A nanobody on the helical face of an O-methyltransferase

The starting design was a nanobody (VHH) that lay across a largely helical, acidic face of an O-methyltransferase from Streptosporangiales. No experimental measurements were used; the structures and binding effects are all computed predictions.

Target sequence: MEVGSGCGVSGVYLMRGMPKDAVLTSVDIEPEHQRLAKQAYREAGLSGFRTRMIIGPALEVLPRLTDGAYDMVFCDAAKREYPEYLVDALRLLRPGGVVAFDNALWHDRVADPDRRDPDTEAIREVHRMIREDDRLVPLLIPVGDGLLCAVRRD

Starting nanobody: QVQLQESGGGLVQTGGSLRLSCKASGRTSDLFSQAWSRQAPGKQREFVASILLRIGIPYYSGSVKGRFTVSRDNAKETVYLQMNDLKPEDSAVYYCAARRRRPGPRASGGYDYWGRGTQVTVSS

The predicted pose of the binder on its target:
Amino acid sequence: MEVGSGCGVSGVYLMRGMPKDAVLTSVDIEPEHQRLAKQAYREAGLSGFRTRMIIGPALEVLPRLTDGAYDMVFCDAAKREYPEYLVDALRLLRPGGVVAFDNALWHDRVADPDRRDPDTEAIREVHRMIREDDRLVPLLIPVGDGLLCAVRRD
Amino acid sequence: QVQLQESGGGLVQTGGSLRLSCKASGRTSDLFSQAWSRQAPGKQREFVASILLRIGIPYYSGSVKGRFTVSRDNAKETVYLQMNDLKPEDSAVYYCAARRRRPGPRASGGYDYWGRGTQVTVSS
Repeated sequence: MEVGSGCGVSGVYLMRGMPKDAVLTSVDIEPEHQRLAKQAYREAGLSGFRTRMIIGPALEVLPRLTDGAYDMVFCDAAKREYPEYLVDALRLLRPGGVVAFDNALWHDRVADPDRRDPDTEAIREVHRMIREDDRLVPLLIPVGDGLLCAVRRD
Repeated sequence: QVQLQESGGGLVQTGGSLRLSCKASGRTSDLFSQAWSRQAPGKQREFVASILLRIGIPYYSGSVKGRFTVSRDNAKETVYLQMNDLKPEDSAVYYCAARRRRPGPRASGGYDYWGRGTQVTVSS
């Protein structure tokens, strides 16, 4: 699953790592982002992969999705919503599944105690929630603007 | 367990305002967020607003953004919904909901606990 389709860049990278019979479910509030994403998939030669495009706010869509149905949840939408995405991902993932948050360093703002804007506070909160949850195995990959991963142990 | 009690509903004219309250009681230390949902007769329950209890970040549906404000008072274990510029289409039963950091197996619509609701009626 991908929360925040954007122009399809992350979706292309996700699908290149997937088995051909796997499904990418993509949630975005903006239909034009999903249209551009499908075009990017075609241009990358990925039209043979199964994709499921869901238009809507992530906070309204994610609660309606099936428990334990997902192997991976990739989050790259509204940063201030990240803590809610983590709680939804814990419900949606199978045991051994992975949640990942892009922009986890947030232009180095997460480490700056003087940065208190809602996006920075929410990213700090998701770091804290993952660190404090003994059912999660954390990994922070310091590539790009940081990729914070957590594996659901059970 | 956690009990949620809504209050502040009633009848108001179009363009008017109401403030709803949701008091949480019981084992509230595990609560992660609280939310407001609403259901009009013959319609599905829809998300209105939510707030993260620890850091106070609010979220709004597009239909209420700019008109409604959610806030919290953690000392009173109470979440508020200030509803301004009310329209007839805002008429519904408003439910308070709460979710735990680790969702339970009985969660409905992503929330572990639900209140009984309070009626809001906006007359034209």

Residues are numbered sequentially along each chain, without an antibody numbering scheme. In CDR1, Phe32 rested on the target's Pro83, Glu84, Val87 and Met129. CDR2 spread over neighbouring helices, with Arg54 paired with the target's Glu125, while framework Phe47 met the target's Glu60. From CDR3, Arg99 formed salt bridges to the target's Glu84 and Asp88, and Arg102 to its Asp133 and Asp134. Each step made a pair of substitutions in the template, the best nanobody so far.

Step 1 introduced I57T and Y59W in CDR2, and the predicted effect on binding was negative. Ile57 had covered the target's Pro118 and Ala122, whereas the smaller, polar threonine only grazed its Arg80. Tryptophan kept most of Tyr59's packing but lost the contact with the target's Arg80, including a hydrogen bond to its backbone. Either loss could have outweighed a new contact between the binder's Ile55 and the target's Glu121.

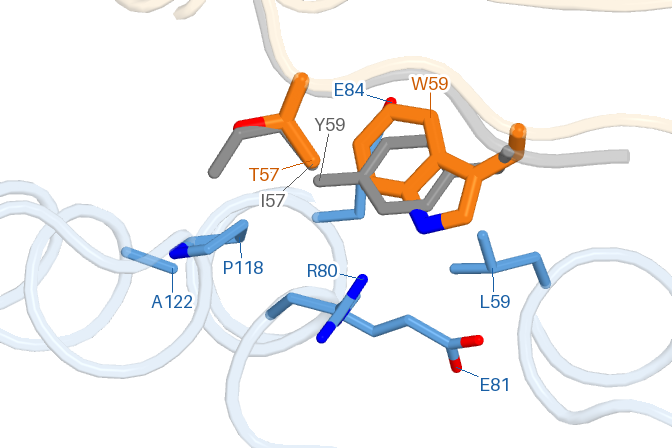
Y59W and I57T near the target's Leu59, Arg80, Glu81, Glu84, Pro118 and Ala122, with old side chains gray, new ones orange and target residues blue. In every panel, a dashed line is a polar contact in that particular model; the text goes by what most predictions agree on, which may be fewer bonds.

Step 2 made R99F and R101K in CDR3, giving a far weaker predicted hit than the template. No reliable pose emerged, so only the old contacts offered clues. Phenylalanine could not replace Arg99's salt bridges to the target's Glu84 and Asp88. Lysine kept the charge of Arg101 but might not have reproduced its hydrogen bond to the backbone of the target's Met129.

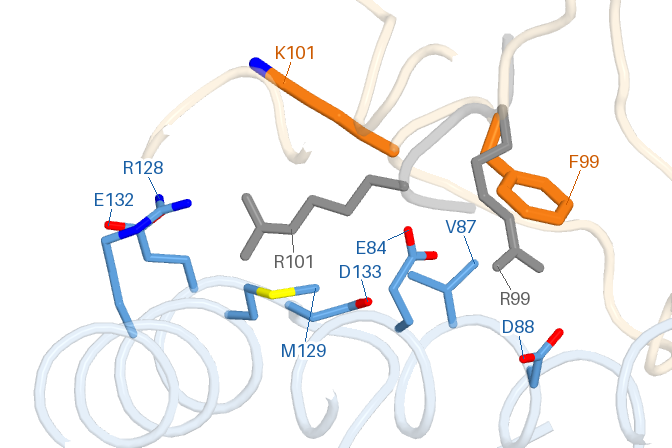
R99F and R101K laid onto the template's pose, near the target's Glu84, Val87, Asp88 and Met129.

In step 3, I55V in CDR2 and R100D in CDR3 made the nanobody a poorer predicted binder than the template. Valine still met the target's Glu125, and position 100 only brushed its Val87 before and after. The visible loss was next door, where the binder's Arg101 let go of the target's Met129. A charge reversal beside an acidic surface may have disturbed the loop.

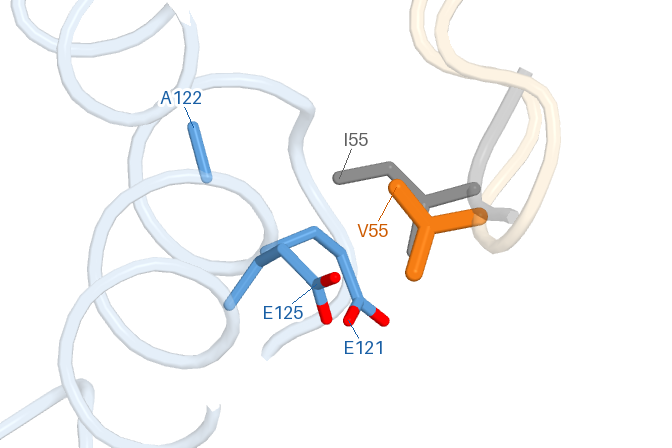
I55V beside the target's Glu121, Ala122 and Glu125.

Step 4 placed R102K and G109E in CDR3, and the interface was predicted to bind far worse. The variant could not be positioned with confidence. Lysine preserved the charge with which Arg102 had engaged the target's Asp133 and Asp134. Gly109 had only skimmed the target's Pro63, but glutamate there may have restricted the backbone or brought unwelcome negative charge.

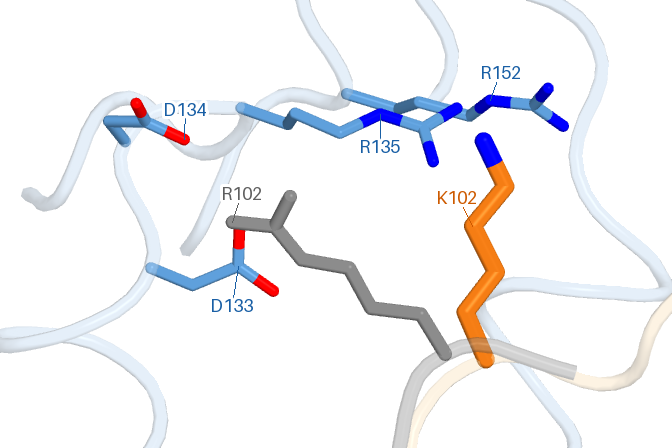
R102K laid onto the template's pose, near the target's Asp133, Asp134 and Arg135.

Step 5 combined F32L in CDR1 with R106H in CDR3, and the computed effect on binding was positive. Leucine touched the same target residues as phenylalanine had, namely Pro83, Glu84, Val87 and Met129, while position 106 had no lasting contact in either form. The binder's Ile55 gained the target's Glu121 and Ala122, and Ile57 gained its Arg80, although Arg101 lost its hydrogen bond to the target's Met129. A smaller hydrophobic side chain may have let CDR2 settle closer, but the two substitutions were not tested apart. This variant became the template.

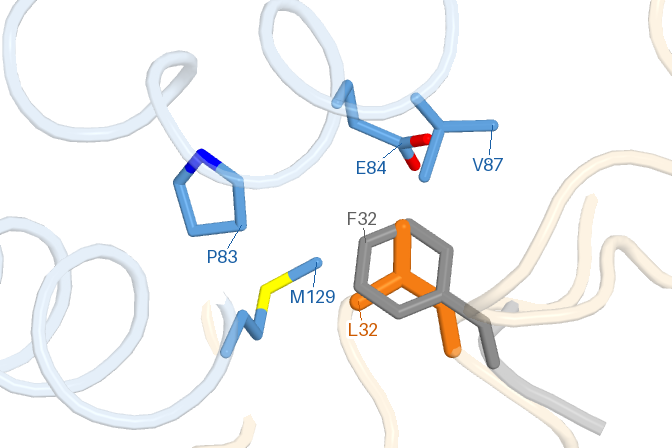
F32L among the target's Pro83, Glu84, Val87 and Met129.

Step 6 tried R54S in CDR2 and R99E in CDR3, yielding a much weaker predicted hit than the new template. No dependable pose was found. Serine gave up Arg54's salt bridge to the target's Glu125. Arg99 had bound the target's Glu84 and Asp88, now also hydrogen bonding to the Glu84 backbone, and glutamate would be expected to turn that attraction into repulsion.

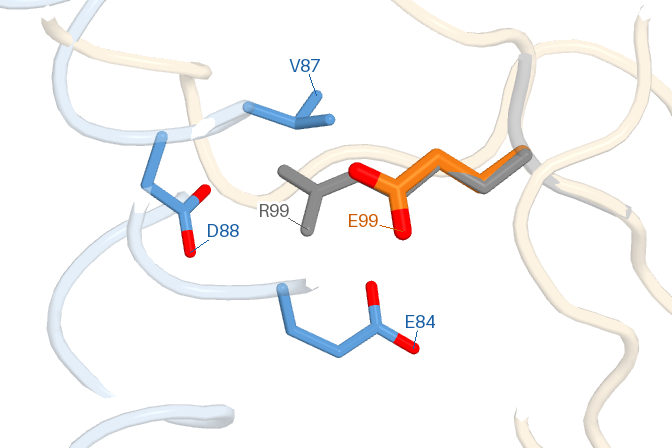
R99E laid onto the template's pose, near the target's Glu84, Val87 and Asp88.

In step 7, the CDR3 substitutions R99I and P105R made a poorer predicted binder relative to the template. The nanobody took a different pose, with Ile99 against the target's Glu60 and Arg64, away from the acidic pair that Arg99 had held. Position 105 had no persistent contact as either proline or arginine. The shift suggested that Arg99 helped fix the nanobody's orientation.

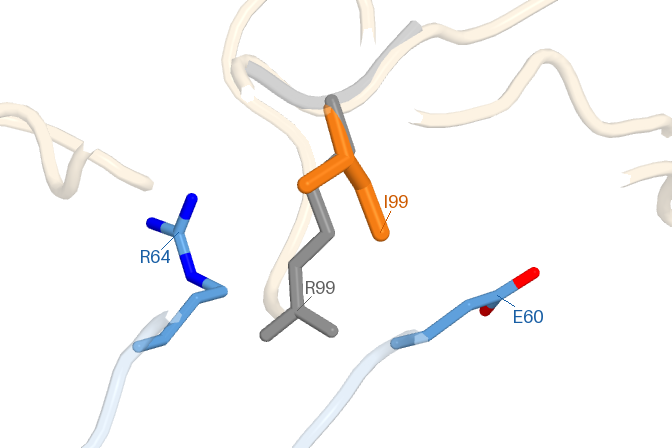
R99I near the target's Glu60 and Arg64, with the template laid onto the variant's pose.

Step 8 brought G104P and G109D into CDR3, and the modelled interface bound much worse. The pose was uncertain, and the old contacts explained little, since Gly104 made no steady contact and Gly109 lay just at the edge of the target's Pro63. Glycine permits backbone angles that other residues resist, so the loop's shape may have suffered.

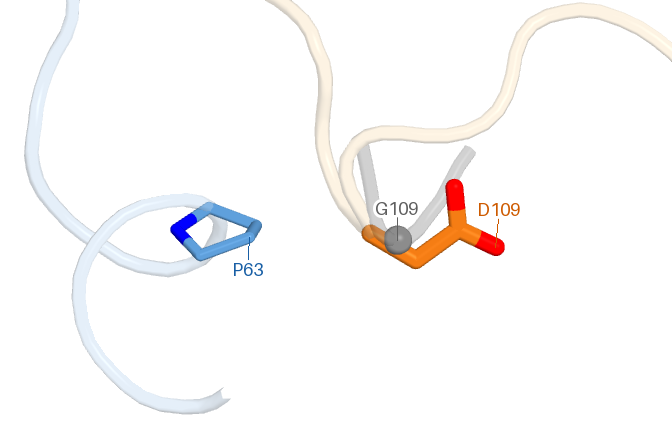
G109D laid onto the template's pose, near the target's Pro63.

Step 9 paired L32W in CDR1 with P105V in CDR3, and the predicted effect was strongly negative. No trustworthy complex resulted. The bulky indole may have been too large for the space Leu32 filled among the target's Pro83, Val87 and Met129. Pro105 had no stable target contact, though replacing it could have loosened the loop.

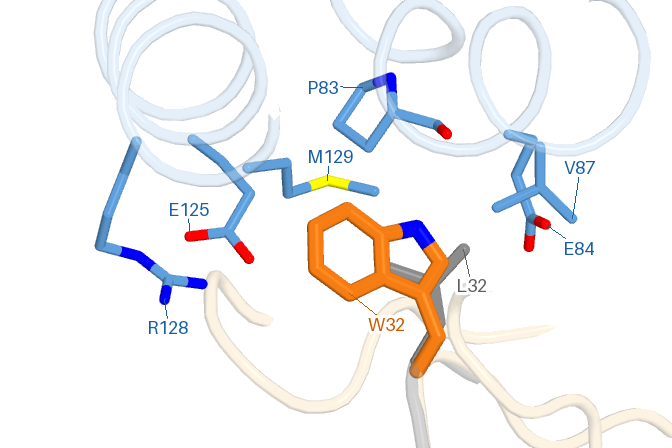
L32W laid onto the template's pose, near the target's Pro83, Glu84, Val87 and Met129.

Step 10 made R54I in CDR2 and R99I in CDR3, for a far weaker computed hit than the template. The model settled on no clear pose. Isoleucine could offer nonpolar packing, but could not pair with the target's Glu125 from position 54, or with its Glu84 and Asp88 from position 99. R99I had retained a pose, albeit a different one, in step 7, hinting that Arg54 mattered too.

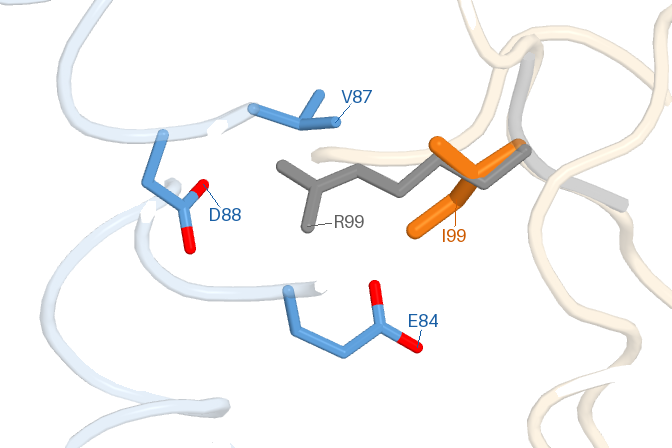
R99I laid onto the template's pose, near the target's Glu84, Val87 and Asp88.

In step 11, R99G and P103D in CDR3 made a much poorer predicted binder than the template. Its placement was unresolved. Glycine removed Arg99's salt bridges along with its packing against the target's Val87. Aspartate put a charge where Pro103 had lain on the target's Val87 and Leu90, a nonpolar patch unlikely to repay the cost of shedding water.

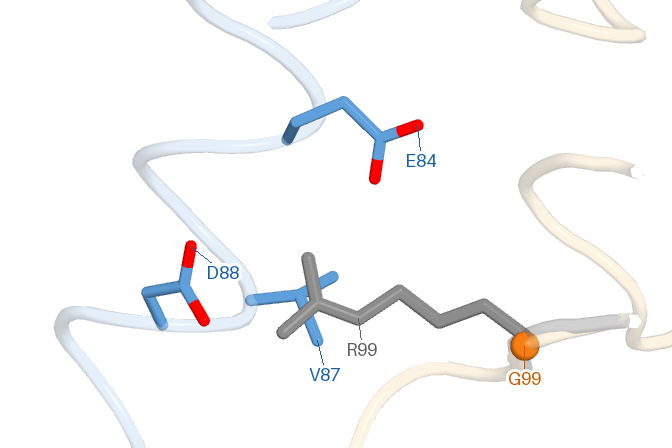
R99G laid onto the template's pose, near the target's Glu84, Val87 and Asp88.

Step 12 introduced L32A in CDR1 and Y59D in CDR2, and the interface was expected to bind far worse. No convincing pose remained. Alanine was probably too short to span the target's Pro83, Val87 and Met129. Aspartate removed the ring that had rested on the target's Leu59 and Glu81, and would have brought like charges together.

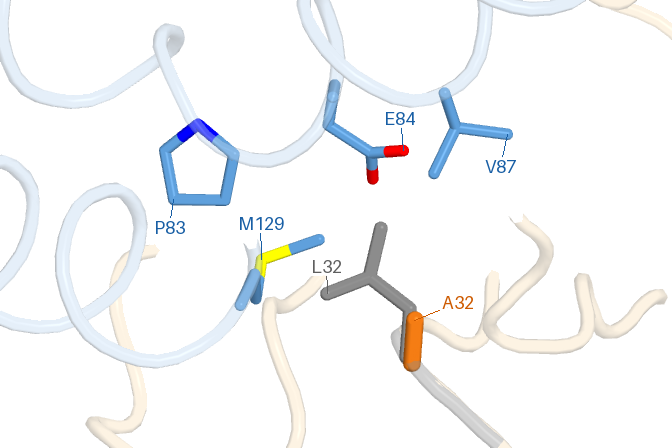
L32A laid onto the template's pose, near the target's Pro83, Glu84, Val87 and Met129.

Step 13 tested S33R in CDR1 with R54H in CDR2, and the modelled effect on binding was sharply negative. The pose could not be trusted. Ser33 had hydrogen bonded to the target's Glu84, and arginine, despite its complementary charge, may have been too long for that spot. Histidine, shorter and mostly neutral, was an unlikely substitute for Arg54 opposite the target's Glu125.

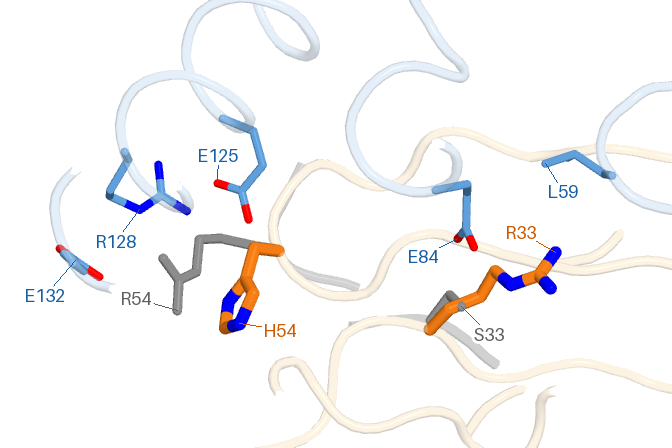
R54H and S33R with the target's Leu59, Glu84, Glu125, Arg128 and Glu132.

Step 14 made L52Y and I57L in CDR2, producing a much weaker predicted hit than the template. No firm pose was obtained. Leu52 had sat against the target's Pro83 and Glu84, where tyrosine may have lacked room. Leucine kept the size of Ile57 but branched differently, which could have spoiled the fit to the target's Arg80, Pro118 and Ala122.

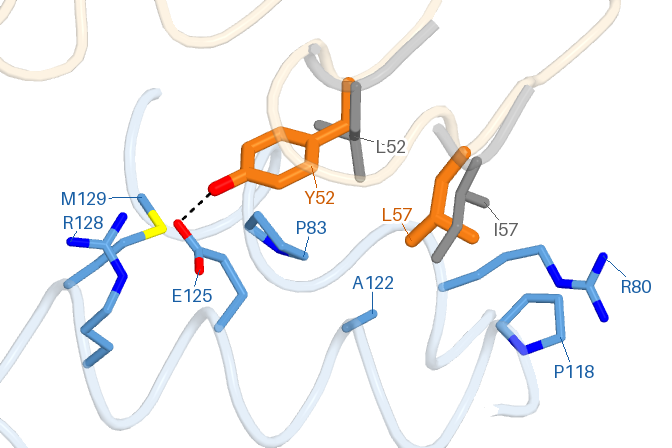
L52Y and I57L with the target's Arg80, Pro83, Pro118 and Ala122.

In step 15, L52Y in CDR2 and R102S in CDR3 gave a far poorer predicted binder relative to the template. The pose was again doubtful. Serine gave up Arg102's salt bridge to the target's Asp134 and probably its hydrogen bond to the Glu132 backbone. Since L52Y was shared with step 14, crowding near the target's Pro83 was a plausible common cause, though an unproven one.

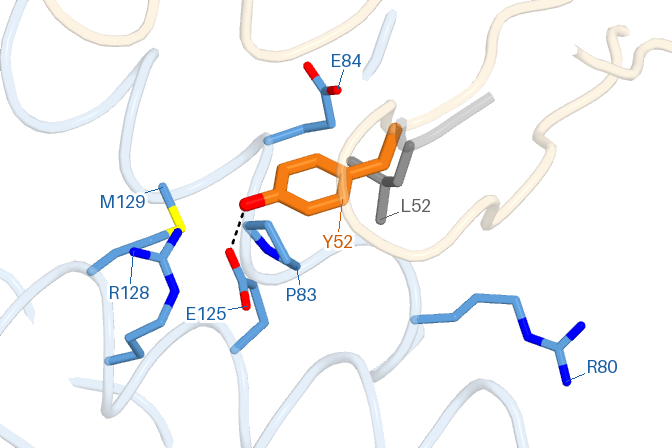
L52Y with the target's Arg80, Pro83, Glu84 and Met129.

Step 16 combined L32V in CDR1 with G109A in CDR3, and the computed interface bound much worse. No reliable arrangement appeared. Valine was hydrophobic but may have fallen short of Leu32's reach across the target's Pro83, Val87 and Met129. Alanine added only a methyl group near the target's Pro63, so if position 109 contributed, charge alone could not explain its sensitivity.

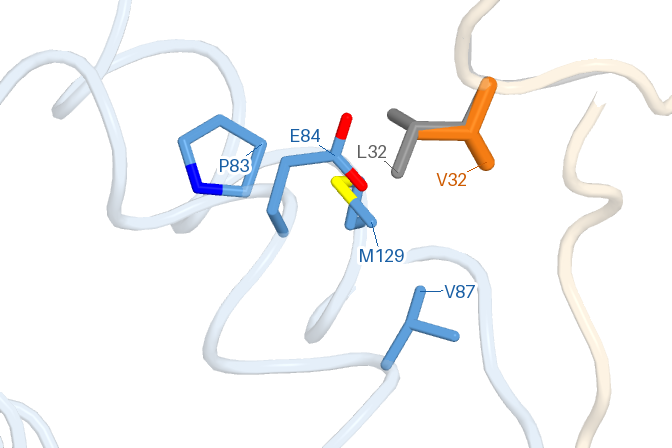
L32V laid onto the template's pose, near the target's Pro83, Glu84, Val87 and Met129.

Step 17 made I55T and Y59F in CDR2, and the predicted effect was strongly negative. The nanobody had no well-defined position. Threonine shrank the nonpolar surface that Ile55 had offered to the target's Glu121, Ala122 and Glu125. Phenylalanine kept the ring that had met the target's Leu59 and Glu81, losing only a hydroxyl with no hydrogen bond to the target in this template. The contacts did not fully explain so large a loss.

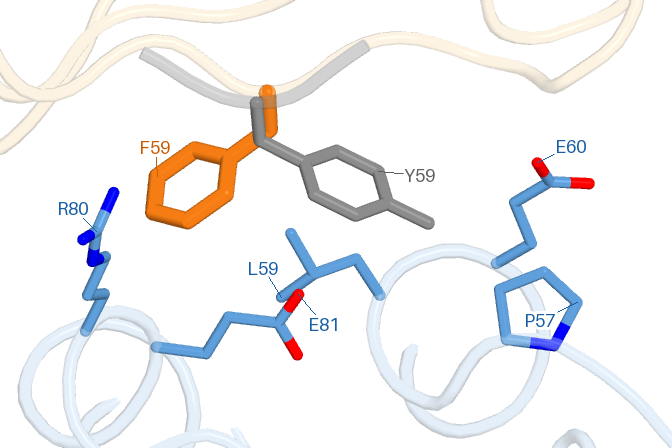
Y59F with the target's Pro57, Leu59, Glu60, Arg80 and Glu81.

Step 18 introduced R101Y and R102P in CDR3, giving a stronger predicted hit than the template. Arg101 had made only glancing contact with the target's Val87 and Met129. Tyrosine lay against both, extended to Leu86, Leu90 and Asp133, and hydrogen bonded to that aspartate. Proline surrendered Arg102's polar bonds and rested on the target's Arg135. An aromatic ring with a polar tip plausibly suited this acid-rimmed hydrophobic patch, and proline may have stiffened the loop, but their shares could not be separated. Both substitutions were kept.

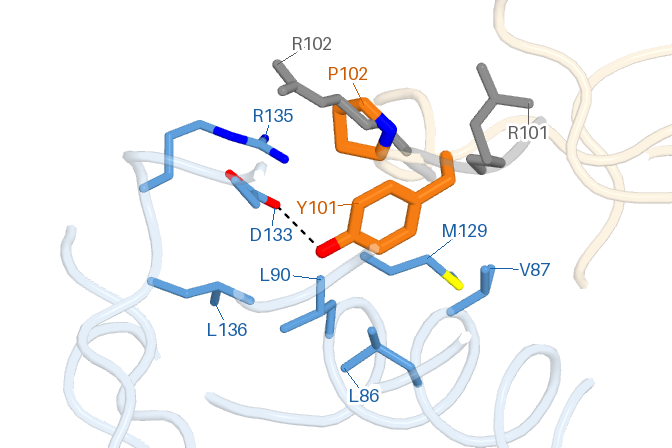
R101Y and R102P with the target's Leu86, Val87, Leu90, Met129, Asp133 and Arg135.

This variant, carrying F32L, R101Y, R102P and R106H, was the best overall. It was predicted to bind far better than the starting design, with moderate confidence in its interface.

Final nanobody: QVQLQESGGGLVQTGGSLRLSCKASGRTSDLLSQAWSRQAPGKQREFVASILLRIGIPYYSGSVKGRFTVSRDNAKETVYLQMNDLKPEDSAVYYCAARRYPPGPHASGGYDYWGRGTQVTVSS

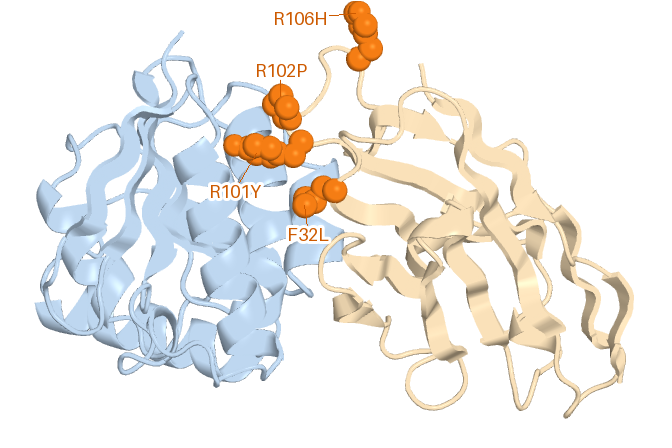
The final complex, with the target pale blue, the nanobody pale orange and side chains that differ from the start as orange spheres.

The predictions favored a binder that covered the target's hydrophobic patch of Pro83, Leu86, Val87, Leu90 and Met129 while answering the acids around it. On the nanobody, that meant a medium-sized leucine at 32, leucine at 52, tyrosine at 101 and proline at 103. Arg99 paired with the target's Glu84 and Asp88, Arg54 with its Glu125, and the small Ser33 hydrogen bonded to its Glu84. Isoleucines at 55 and 57 covered the target surface around Ala122, and Tyr59 lay on the target's Leu59 and Glu81, hydrogen bonding to Glu60 in the final model. Position 102 could do without its charge, at least as proline beside Tyr101.

Because substitutions always came in pairs, the cautions are inferences. The predictions disfavored removing the arginine at 54 or 99, putting tryptophan or a small residue at 32, enlarging 33 or 52, altering the side chains at 55, 57 and 59, replacing Gly109, and adding acidic residues against this already acidic face.